The target is a VWA domain-containing protein, possibly a single domain of it.

Target sequence: MQKPARFLVIIDAGGSMVARLFDDTRALVSEIDASTEEVAVMTAALTPTRTALDADWDEALQGHSRAERAGAEVYTLDV

Starting nanobody, numbered sequentially along the chain: QVQLVESGGGLVQAGGSLRLSCAASGSISNVLLMGWYRQAPGKQRELVAAINLVGPIYYADSVKGRFTLSRDNAKNTVYLQMNSLKPEDTAVYYCNVRDKRSYWGQGTQVTVSS

Computed backbone of the complex, before any changes:
Amino acid sequence: MQKPARFLVIIDAGGSMVARLFDDTRALVSEIDASTEEVAVMTAALTPTRTALDADWDEALQGHSRAERAGAEVYTLDV
Amino acid sequence: QVQLVESGGGLVQAGGSLRLSCAASGSISNVLLMGWYRQAPGKQRELVAAINLVGPIYYADSVKGRFTLSRDNAKNTVYLQMNSLKPEDTAVYYCNVRDKRSYWGQGTQVTVSS
Repeated sequence: MQKPARFLVIIDAGGSMVARLFDDTRALVSEIDASTEEVAVMTAALTPTRTALDADWDEALQGHSRAERAGAEVYTLDV
Repeated sequence: QVQLVESGGGLVQAGGSLRLSCAASGSISNVLLMGWYRQAPGKQRELVAAINLVGPIYYADSVKGRFTLSRDNAKNTVYLQMNSLKPEDTAVYYCNVRDKRSYWGQGTQVTVSS
């Protein structure tokens, strides 16, 4: 049984949007390619975490460049 | 697993109305997107109307003012009320639910005759 997703992370990878879901330990649960319109729907009325880059997220997002990680938006999902 | 049951498609004359329904069964914990896409022959699938659990409703510019998305949370059902239908609305309409995975209905044909 997979753990529930607690975080949605939106990354702009050179004009392509990637949505990644993480559990409460910041382990990857799934990833979804998404258009800009789909991202806007997914994130509507959500507020991103103001600490977009901290040590825990920098480690969790190591597959992305530093610029991509710096621009990443993290949203907390209500379980 | 999530199962989607679509209904409400059919043939209607221009200016008419149809109401599409999509009932989701199973456990859905974090709905990122729930709504409707359409695809006409030879065209790319396009997003028509969608919502997450808390946000405002998105509508494509081509359907604003004519289509209304609504939800019945008790039934885990989303509806698409389509009014003032035009021949260019002719397409297969697909229900889509995204939580940690993306689930699609089998599609329902909407045909608008002039």

All the structures and binding outcomes described here come from computation rather than measurement.

The first trial assesses L32→Y, in the binder's CDR1, and the variant is predicted to bind less strongly than the starting design. The leucine rests against a hydrophobic patch formed by target L21, M42 and L77. With tyrosine, the binder cannot be placed reliably, which suggests that a larger, partly polar ring is awkward in these surroundings.

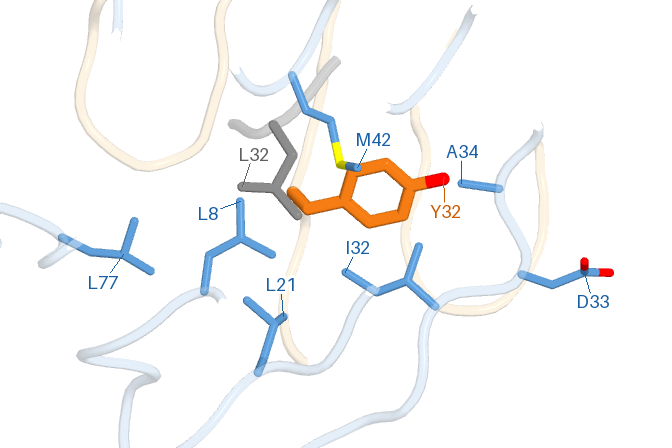
Binder L32→Y near target L21, M42 and L77, with the old side chain gray, the new one orange and target residues blue. The close-ups each come from a single predicted structure, whose polar contacts are dashed; the text follows the consensus of the predictions, so the two can differ.

Swapped into the starting design, L53→M in CDR2 boosts predicted binding. Neither leucine nor the more flexible methionine touches the target consistently here, so direct contacts do not explain the gain. The M53 variant becomes the current lead.

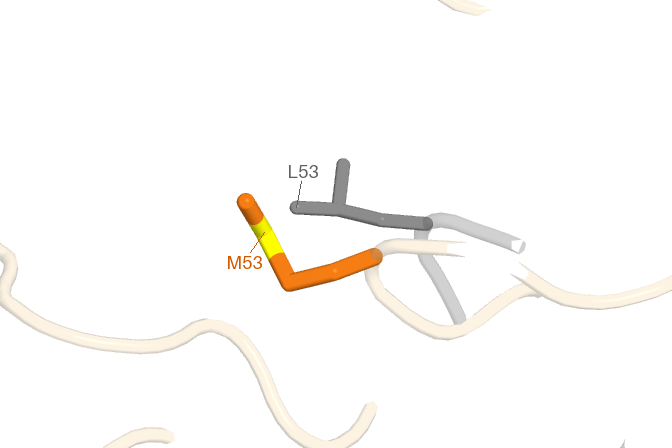
Binder L53→M, with no target residue near enough to be drawn.

The L32→Y form of this new lead is predicted to grip the target far less tightly. Binder L32 now reaches target L8 as well as L21, M42 and L77, and tyrosine again leaves the complex without a dependable arrangement. Having methionine at binder position 53 is not enough to accommodate the ring.

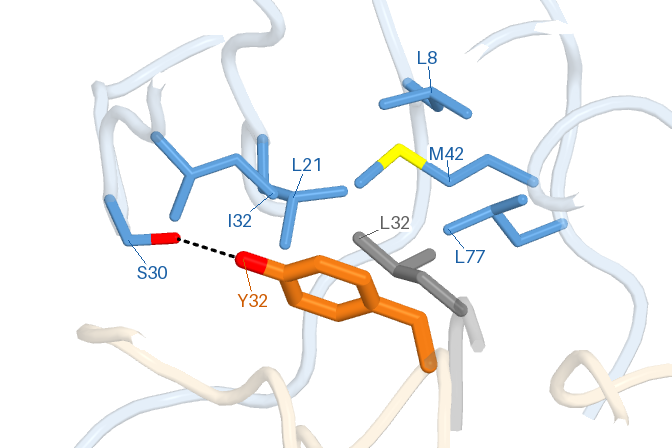
Binder L32→Y among target L8, L21, M42 and L77.

Next comes L32→Y/K100→R, and the prediction is a large drop in binding. In the current lead, K100 of the binder's CDR3 lies along target L21 and V29, hydrogen-bonds to Q2 and makes a backbone hydrogen bond with S30. Arginine keeps the charge, but the variant has no convincing position on the target. Since the tyrosine alone already has that effect, we learn little about arginine.

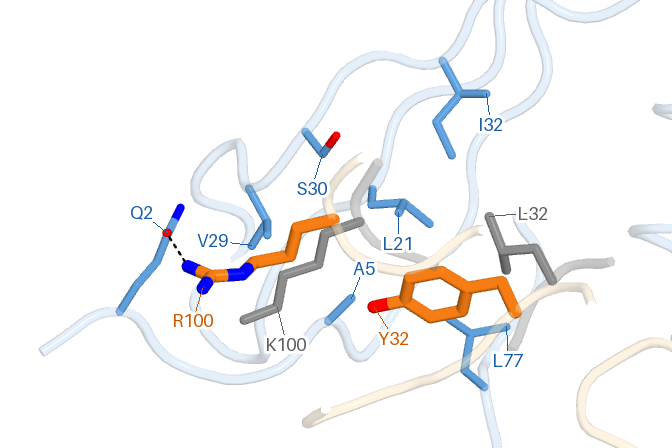
Binder L32→Y/K100→R near target Q2, L21, V29, S30 and L77.

With N52→E in CDR2, the variant is expected to bind much less strongly than the current lead. The asparagine hydrogen-bonds to the backbone of target V41, M42 and A44, at the end of a helix, and no reliable complex emerges with glutamate. Helix ends like this typically expose carbonyl oxygens, so a longer, negatively charged side chain that cannot donate hydrogen bonds is probably a poor match.

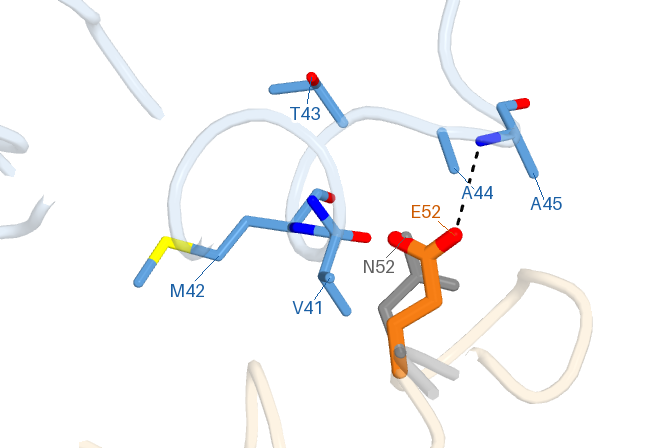
Binder N52→E beside target V41, M42 and A44.

Introduced together, L33→R/K100→L severely impair predicted binding. Binder L33, in CDR1, leans on E38 and V41 of the target helix, while K100 supplies the contacts around target Q2 and S30. One replacement puts a charge beside a valine, and the other removes a side chain able to hydrogen-bond. The variant's placement is uncertain, and either could be responsible.

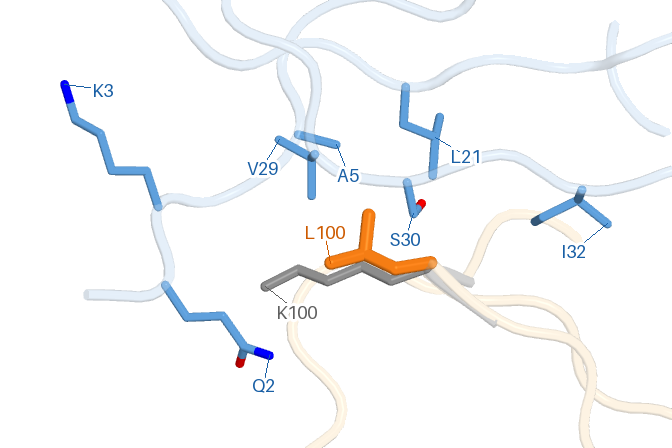
Binder K100→L near target Q2, L21, V29 and S30, with the variant laid onto the earlier design's pose.

The G55→S/R101→S form has a far weaker predicted grip. G55 in the binder's CDR2 only grazes target A44 and A45, and R101 in CDR3 has no lasting partner, yet the variant finds no well-defined binding mode. Such sparse contacts do not explain the loss, though a change in the shape of either loop might.

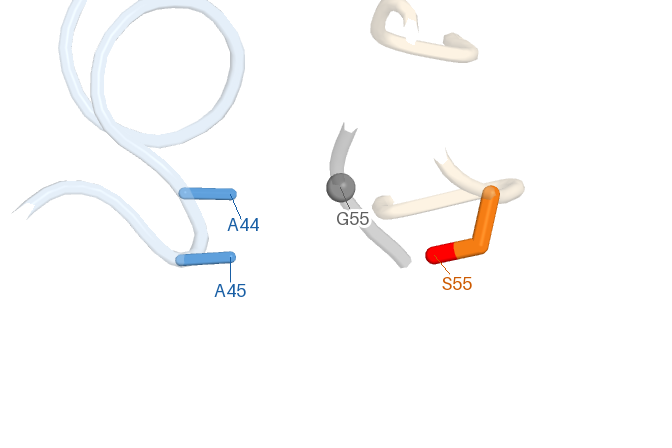
Binder G55→S beside target A44 and A45, with the variant laid onto the earlier design's pose.

For L32→A, the calculation gives greatly reduced binding. A methyl group can hardly span target L8, L21, M42 and L77 as the leucine does, and the binder no longer settles into a clear position. The patch seems to need a substantial side chain to cover it.

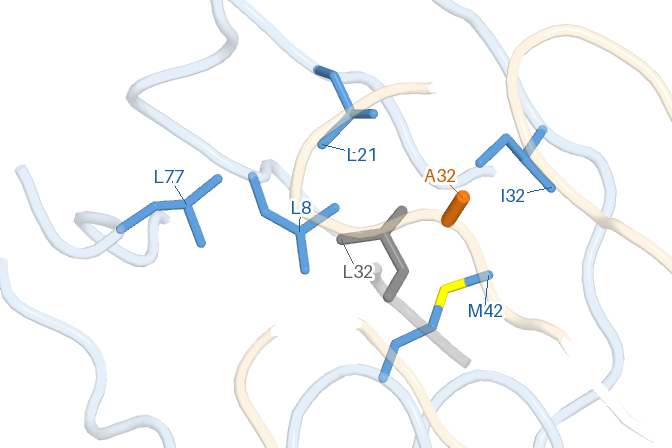
Binder L32→A facing target L8, L21, M42 and L77.

When G55→I/D99→F is assessed, the variant is predicted to bind far more weakly than the current lead. Binder G55 just brushes target A44 and A45, and D99 in CDR3 is similarly marginal to target L21 and I32. Adding hydrophobic bulk beside these residues yields no trustworthy complex. Both variants that lose G55 fare badly, perhaps because the loop needs glycine's backbone freedom, but each carries a second replacement.

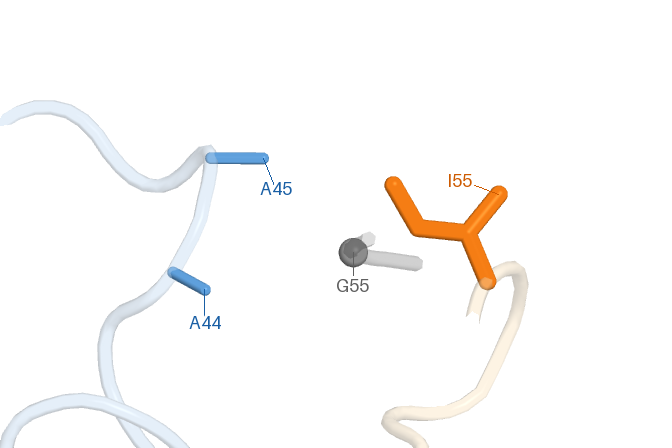
Binder G55→I beside target A44 and A45, with the variant laid onto the earlier design's pose.

Placed in the current lead, L32→M weakens computed binding. Methionine is hydrophobic and close to leucine in size, yet it gives no secure arrangement against target L8, L21, M42 and L77. The penalty is milder than with alanine, suggesting that bulk helps but that shape matters too.

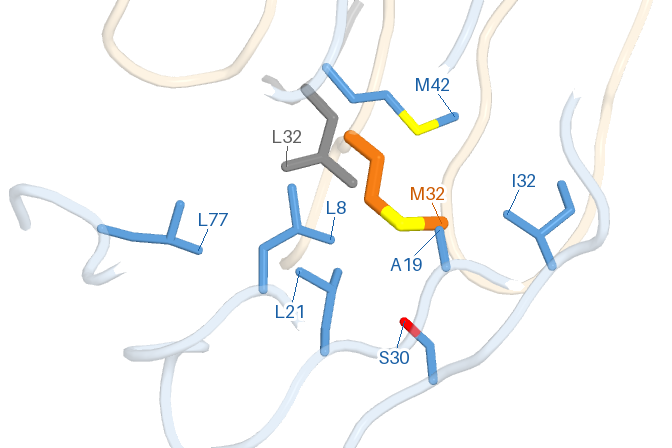
Binder L32→M near target L8, L21, M42 and L77.

The P56→G form is predicted to hold the target more tightly. The CDR2 proline sits against target A44, whereas glycine only skims A44 and A45, and the binder shifts its position. Binder L32 gains target I32, L33 gains M42, and framework L47 meets E37. In exchange, binder L32 leaves target L8, and two hydrogen bonds disappear, from binder N30 to the target D78 backbone and from binder Y37 to target E38. A more flexible loop plausibly lets the hydrophobic surfaces seat better. This variant, with M53 and G56, becomes the current lead.

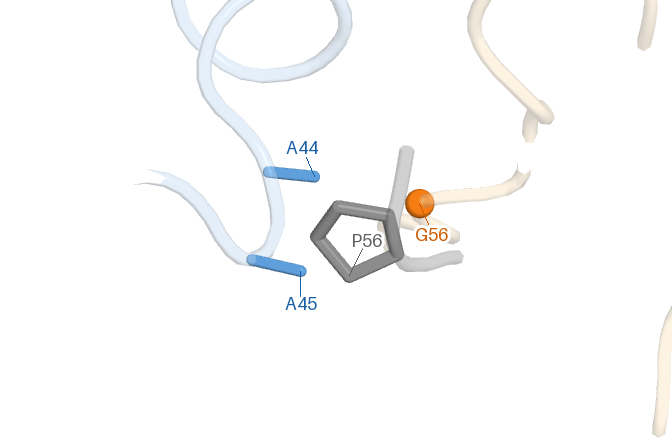
Binder P56→G near target A44 and A45, with the old binder laid onto the new pose.

Turning to N52→Y, we get a steep fall in predicted binding. The binder's asparagine nestles against target V41 and M42 while keeping its hydrogen bonds to their backbone and that of A44. With tyrosine, the docking becomes unreliable. Taken with the glutamate result, this points to a site that wants a compact amide at just the right reach.

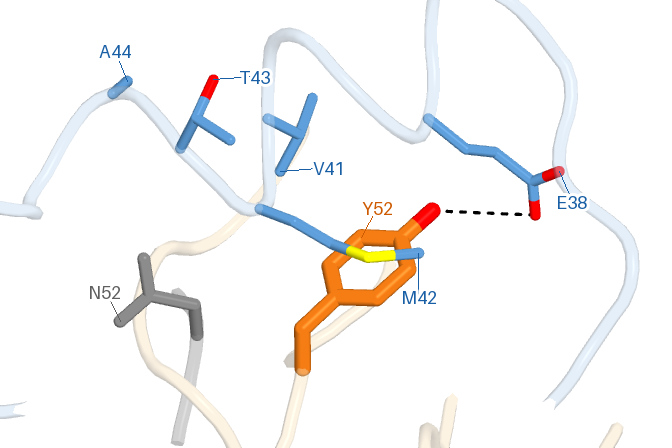
Binder N52→Y beside target V41, M42 and A44.

The R98→F variant, altered in CDR3, is modelled as binding much less strongly than the current lead. The arginine lies against target I32, hydrogen-bonds to the D33 backbone and forms a salt bridge with E38. Phenylalanine contacts target I32, E38 and M42 but can make neither polar interaction. Binder S102 picks up a hydrogen bond to E38, while binder A50 and N52 lose their packing against target V41, and Y58 loses target A40. Nonpolar contact appears to be a poor substitute for the arginine's charge and hydrogen bonding.

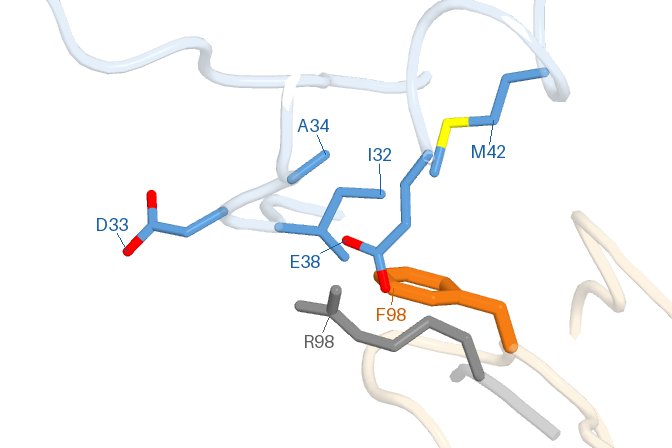
Binder R98→F among target I32, D33, E38 and M42.

Swapping in L33→R/G56→I sharply lowers predicted binding. Binder L33 covers target E38, V41 and M42, and G56 passes lightly by A44 and A45; the variant cannot be positioned with any assurance. Arginine might seem a good partner for E38, but it would also sit over two hydrophobic residues, and isoleucine may stiffen or crowd CDR2. The trial cannot separate these effects.

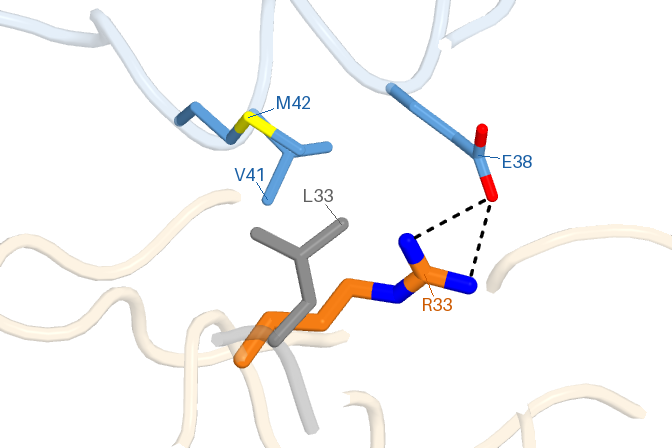
Binder L33→R against target E38, V41 and M42.

The L32→Y/L33→F form is expected to grip the target more tightly. Binder Y32 keeps the leucine's contacts with target L21, I32 and M42, and adds both packing and a hydrogen bond with target S30. Binder F33 covers the same E38, V41 and M42 as before, although N52 loses its packing against V41. Tyrosine, unfavorable earlier, thus suits a site with a polar edge in this setting. The neighboring phenylalanine, the shift that came with G56, or both may make that possible, and neither new ring can be credited alone. Both are carried forward in the current lead.

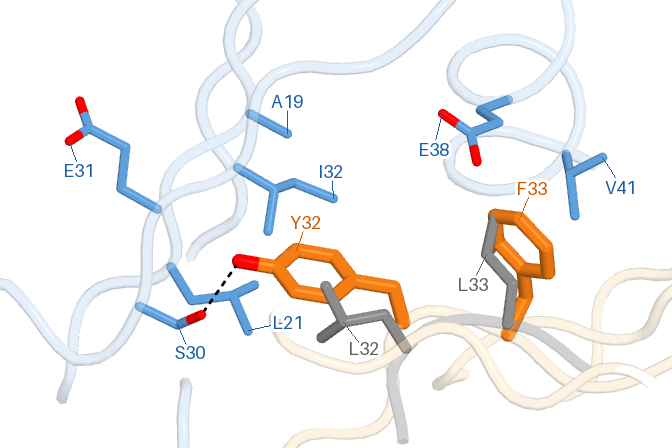
Binder L32→Y/L33→F near target L21, S30, I32, E38 and V41.

For Y32→D/S102→R, the prediction is reduced binding. Aspartate retains only target M42, giving up L21, I32 and the hydrogen bond to S30. In the binder's CDR3, R102 forms a salt bridge with target E38, which the serine hardly reached. Binder L47 also gains target V41, while K100 loses S30. The likeliest reading is that the new ion pair cannot make up for a small, charged residue on the hydrophobic patch, though the replacements are not tested separately.

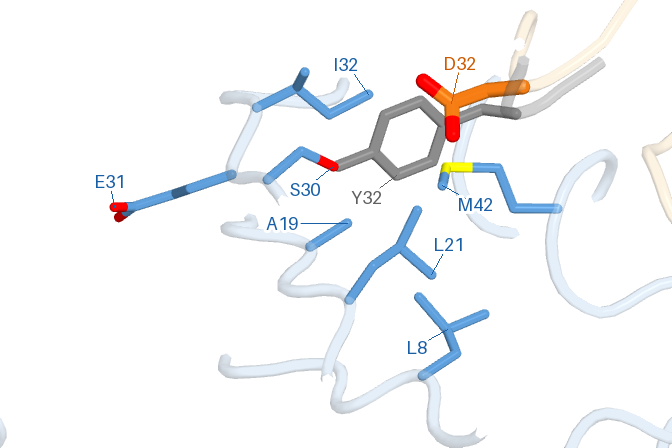
Binder Y32→D near target L21, S30, I32 and M42.

Assessed against the current lead, G56→Y is predicted to bind far less strongly. The tyrosine makes firmer contact with target A44 than glycine does, but the binder moves. Binder N30 hydrogen-bonds to the target A5 backbone, Y37 regains its hydrogen bond to E38, and Y32 reaches L77. Meanwhile Y32 loses its hydrogen bond to target S30, F33 comes away from E38, and L47 leaves E37. As with proline, closer contact at A44 seems to come at the expense of a better overall fit.

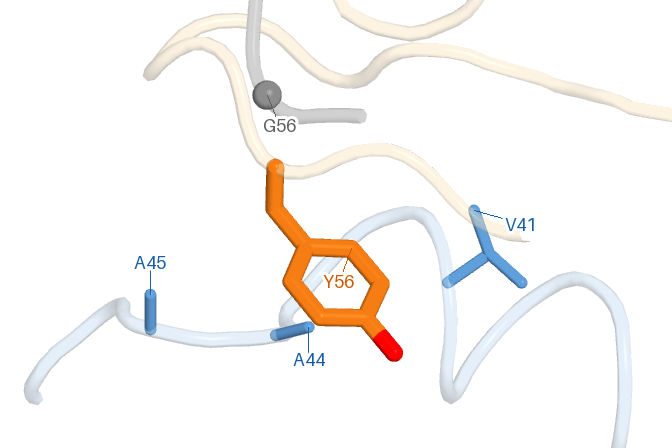
Binder G56→Y near target V41, A44 and A45.

Put into the current lead, Y58→L leaves predicted binding about the same. Both side chains at this CDR2 position rest on target A40 and V41, so hydrophobic cover seems to matter more than the ring or its hydroxyl. The current lead keeps Y58.

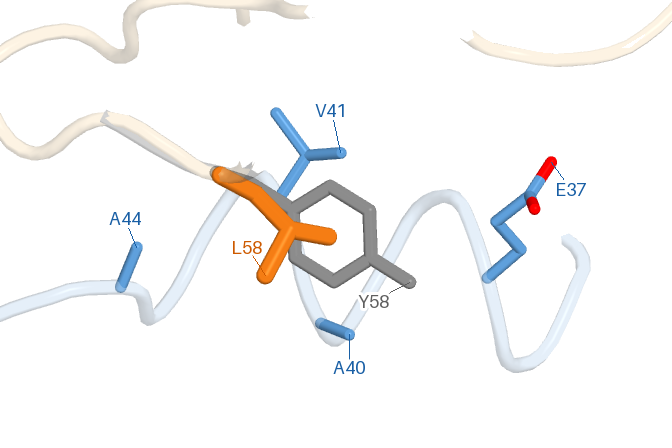
Binder Y58→L against target A40 and V41.

The F33→L/N52→G form is computed to hold the target far less tightly. Leucine keeps target E38 and V41 but loses M42. Glycine scarcely reaches V41, and the asparagine's hydrogen bonds to the target backbone are gone. Binder M53 also loses target L77, and K100 loses S30. Removing the asparagine is a plausible cause, given the other results at that position, but leucine may also be a poorer neighbor for binder Y32.

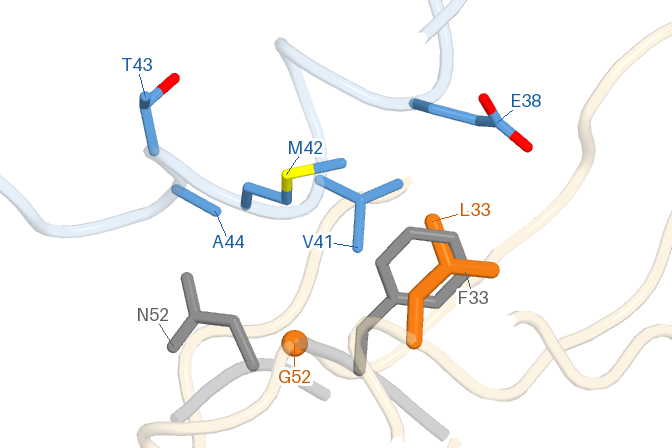
Binder F33→L/N52→G near target E38, V41, M42 and A44.

The best design overall carries L32→Y/L33→F/L53→M/P56→G. It is predicted to bind far better than the starting nanobody, although confidence in its modelled interface is only moderate.

Final sequence: QVQLVESGGGLVQAGGSLRLSCAASGSISNVYFMGWYRQAPGKQRELVAAINMVGGIYYADSVKGRFTLSRDNAKNTVYLQMNSLKPEDTAVYYCNVRDKRSYWGQGTQVTVSS

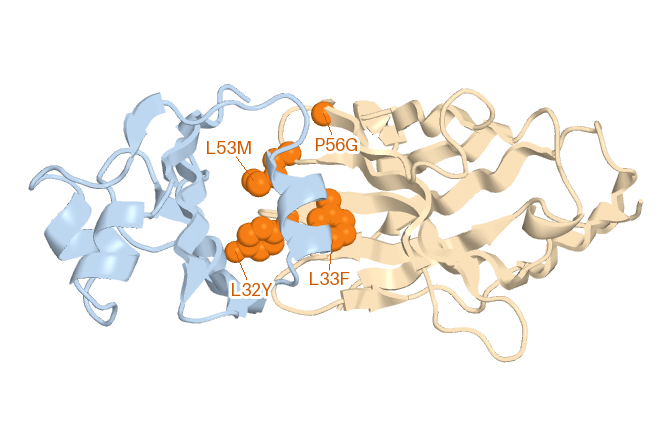
The whole final complex, with the target pale blue, the binder pale orange and the side chains that differ from the start as orange spheres.

The predictions favor a binder that covers the target's hydrophobic surface and anchors it with a few well-placed polar groups. Binder Y32 spans target L21, I32 and M42 and hydrogen-bonds to S30, while F33 covers E38, V41 and M42. These rings are favored as a pair, with G56 present; tyrosine without those two companions does worse than leucine. Binder M53, initially without a partner, lies against target L21 and L77 in the final model, and V54 meets target L46, L77 and V79. Along the target helix, binder L47 contacts E37, A50 contacts V41, and either tyrosine or leucine at 58 covers A40 and V41.

The polar anchors to keep are binder N52, whose short amide engages the backbone at the end of the target helix, and R98, which pairs with target E38 and bonds to the D33 backbone. Glycine is the preferred residue at binder position 56. The predictions argue against a small side chain at 32, an acidic or bulky one at 52, a bulky one at 56 and loss of the arginine at 98. More tentatively, since the evidence comes only from paired replacements, they favor keeping binder G55 and K100 and avoiding a charge at 32 or 33.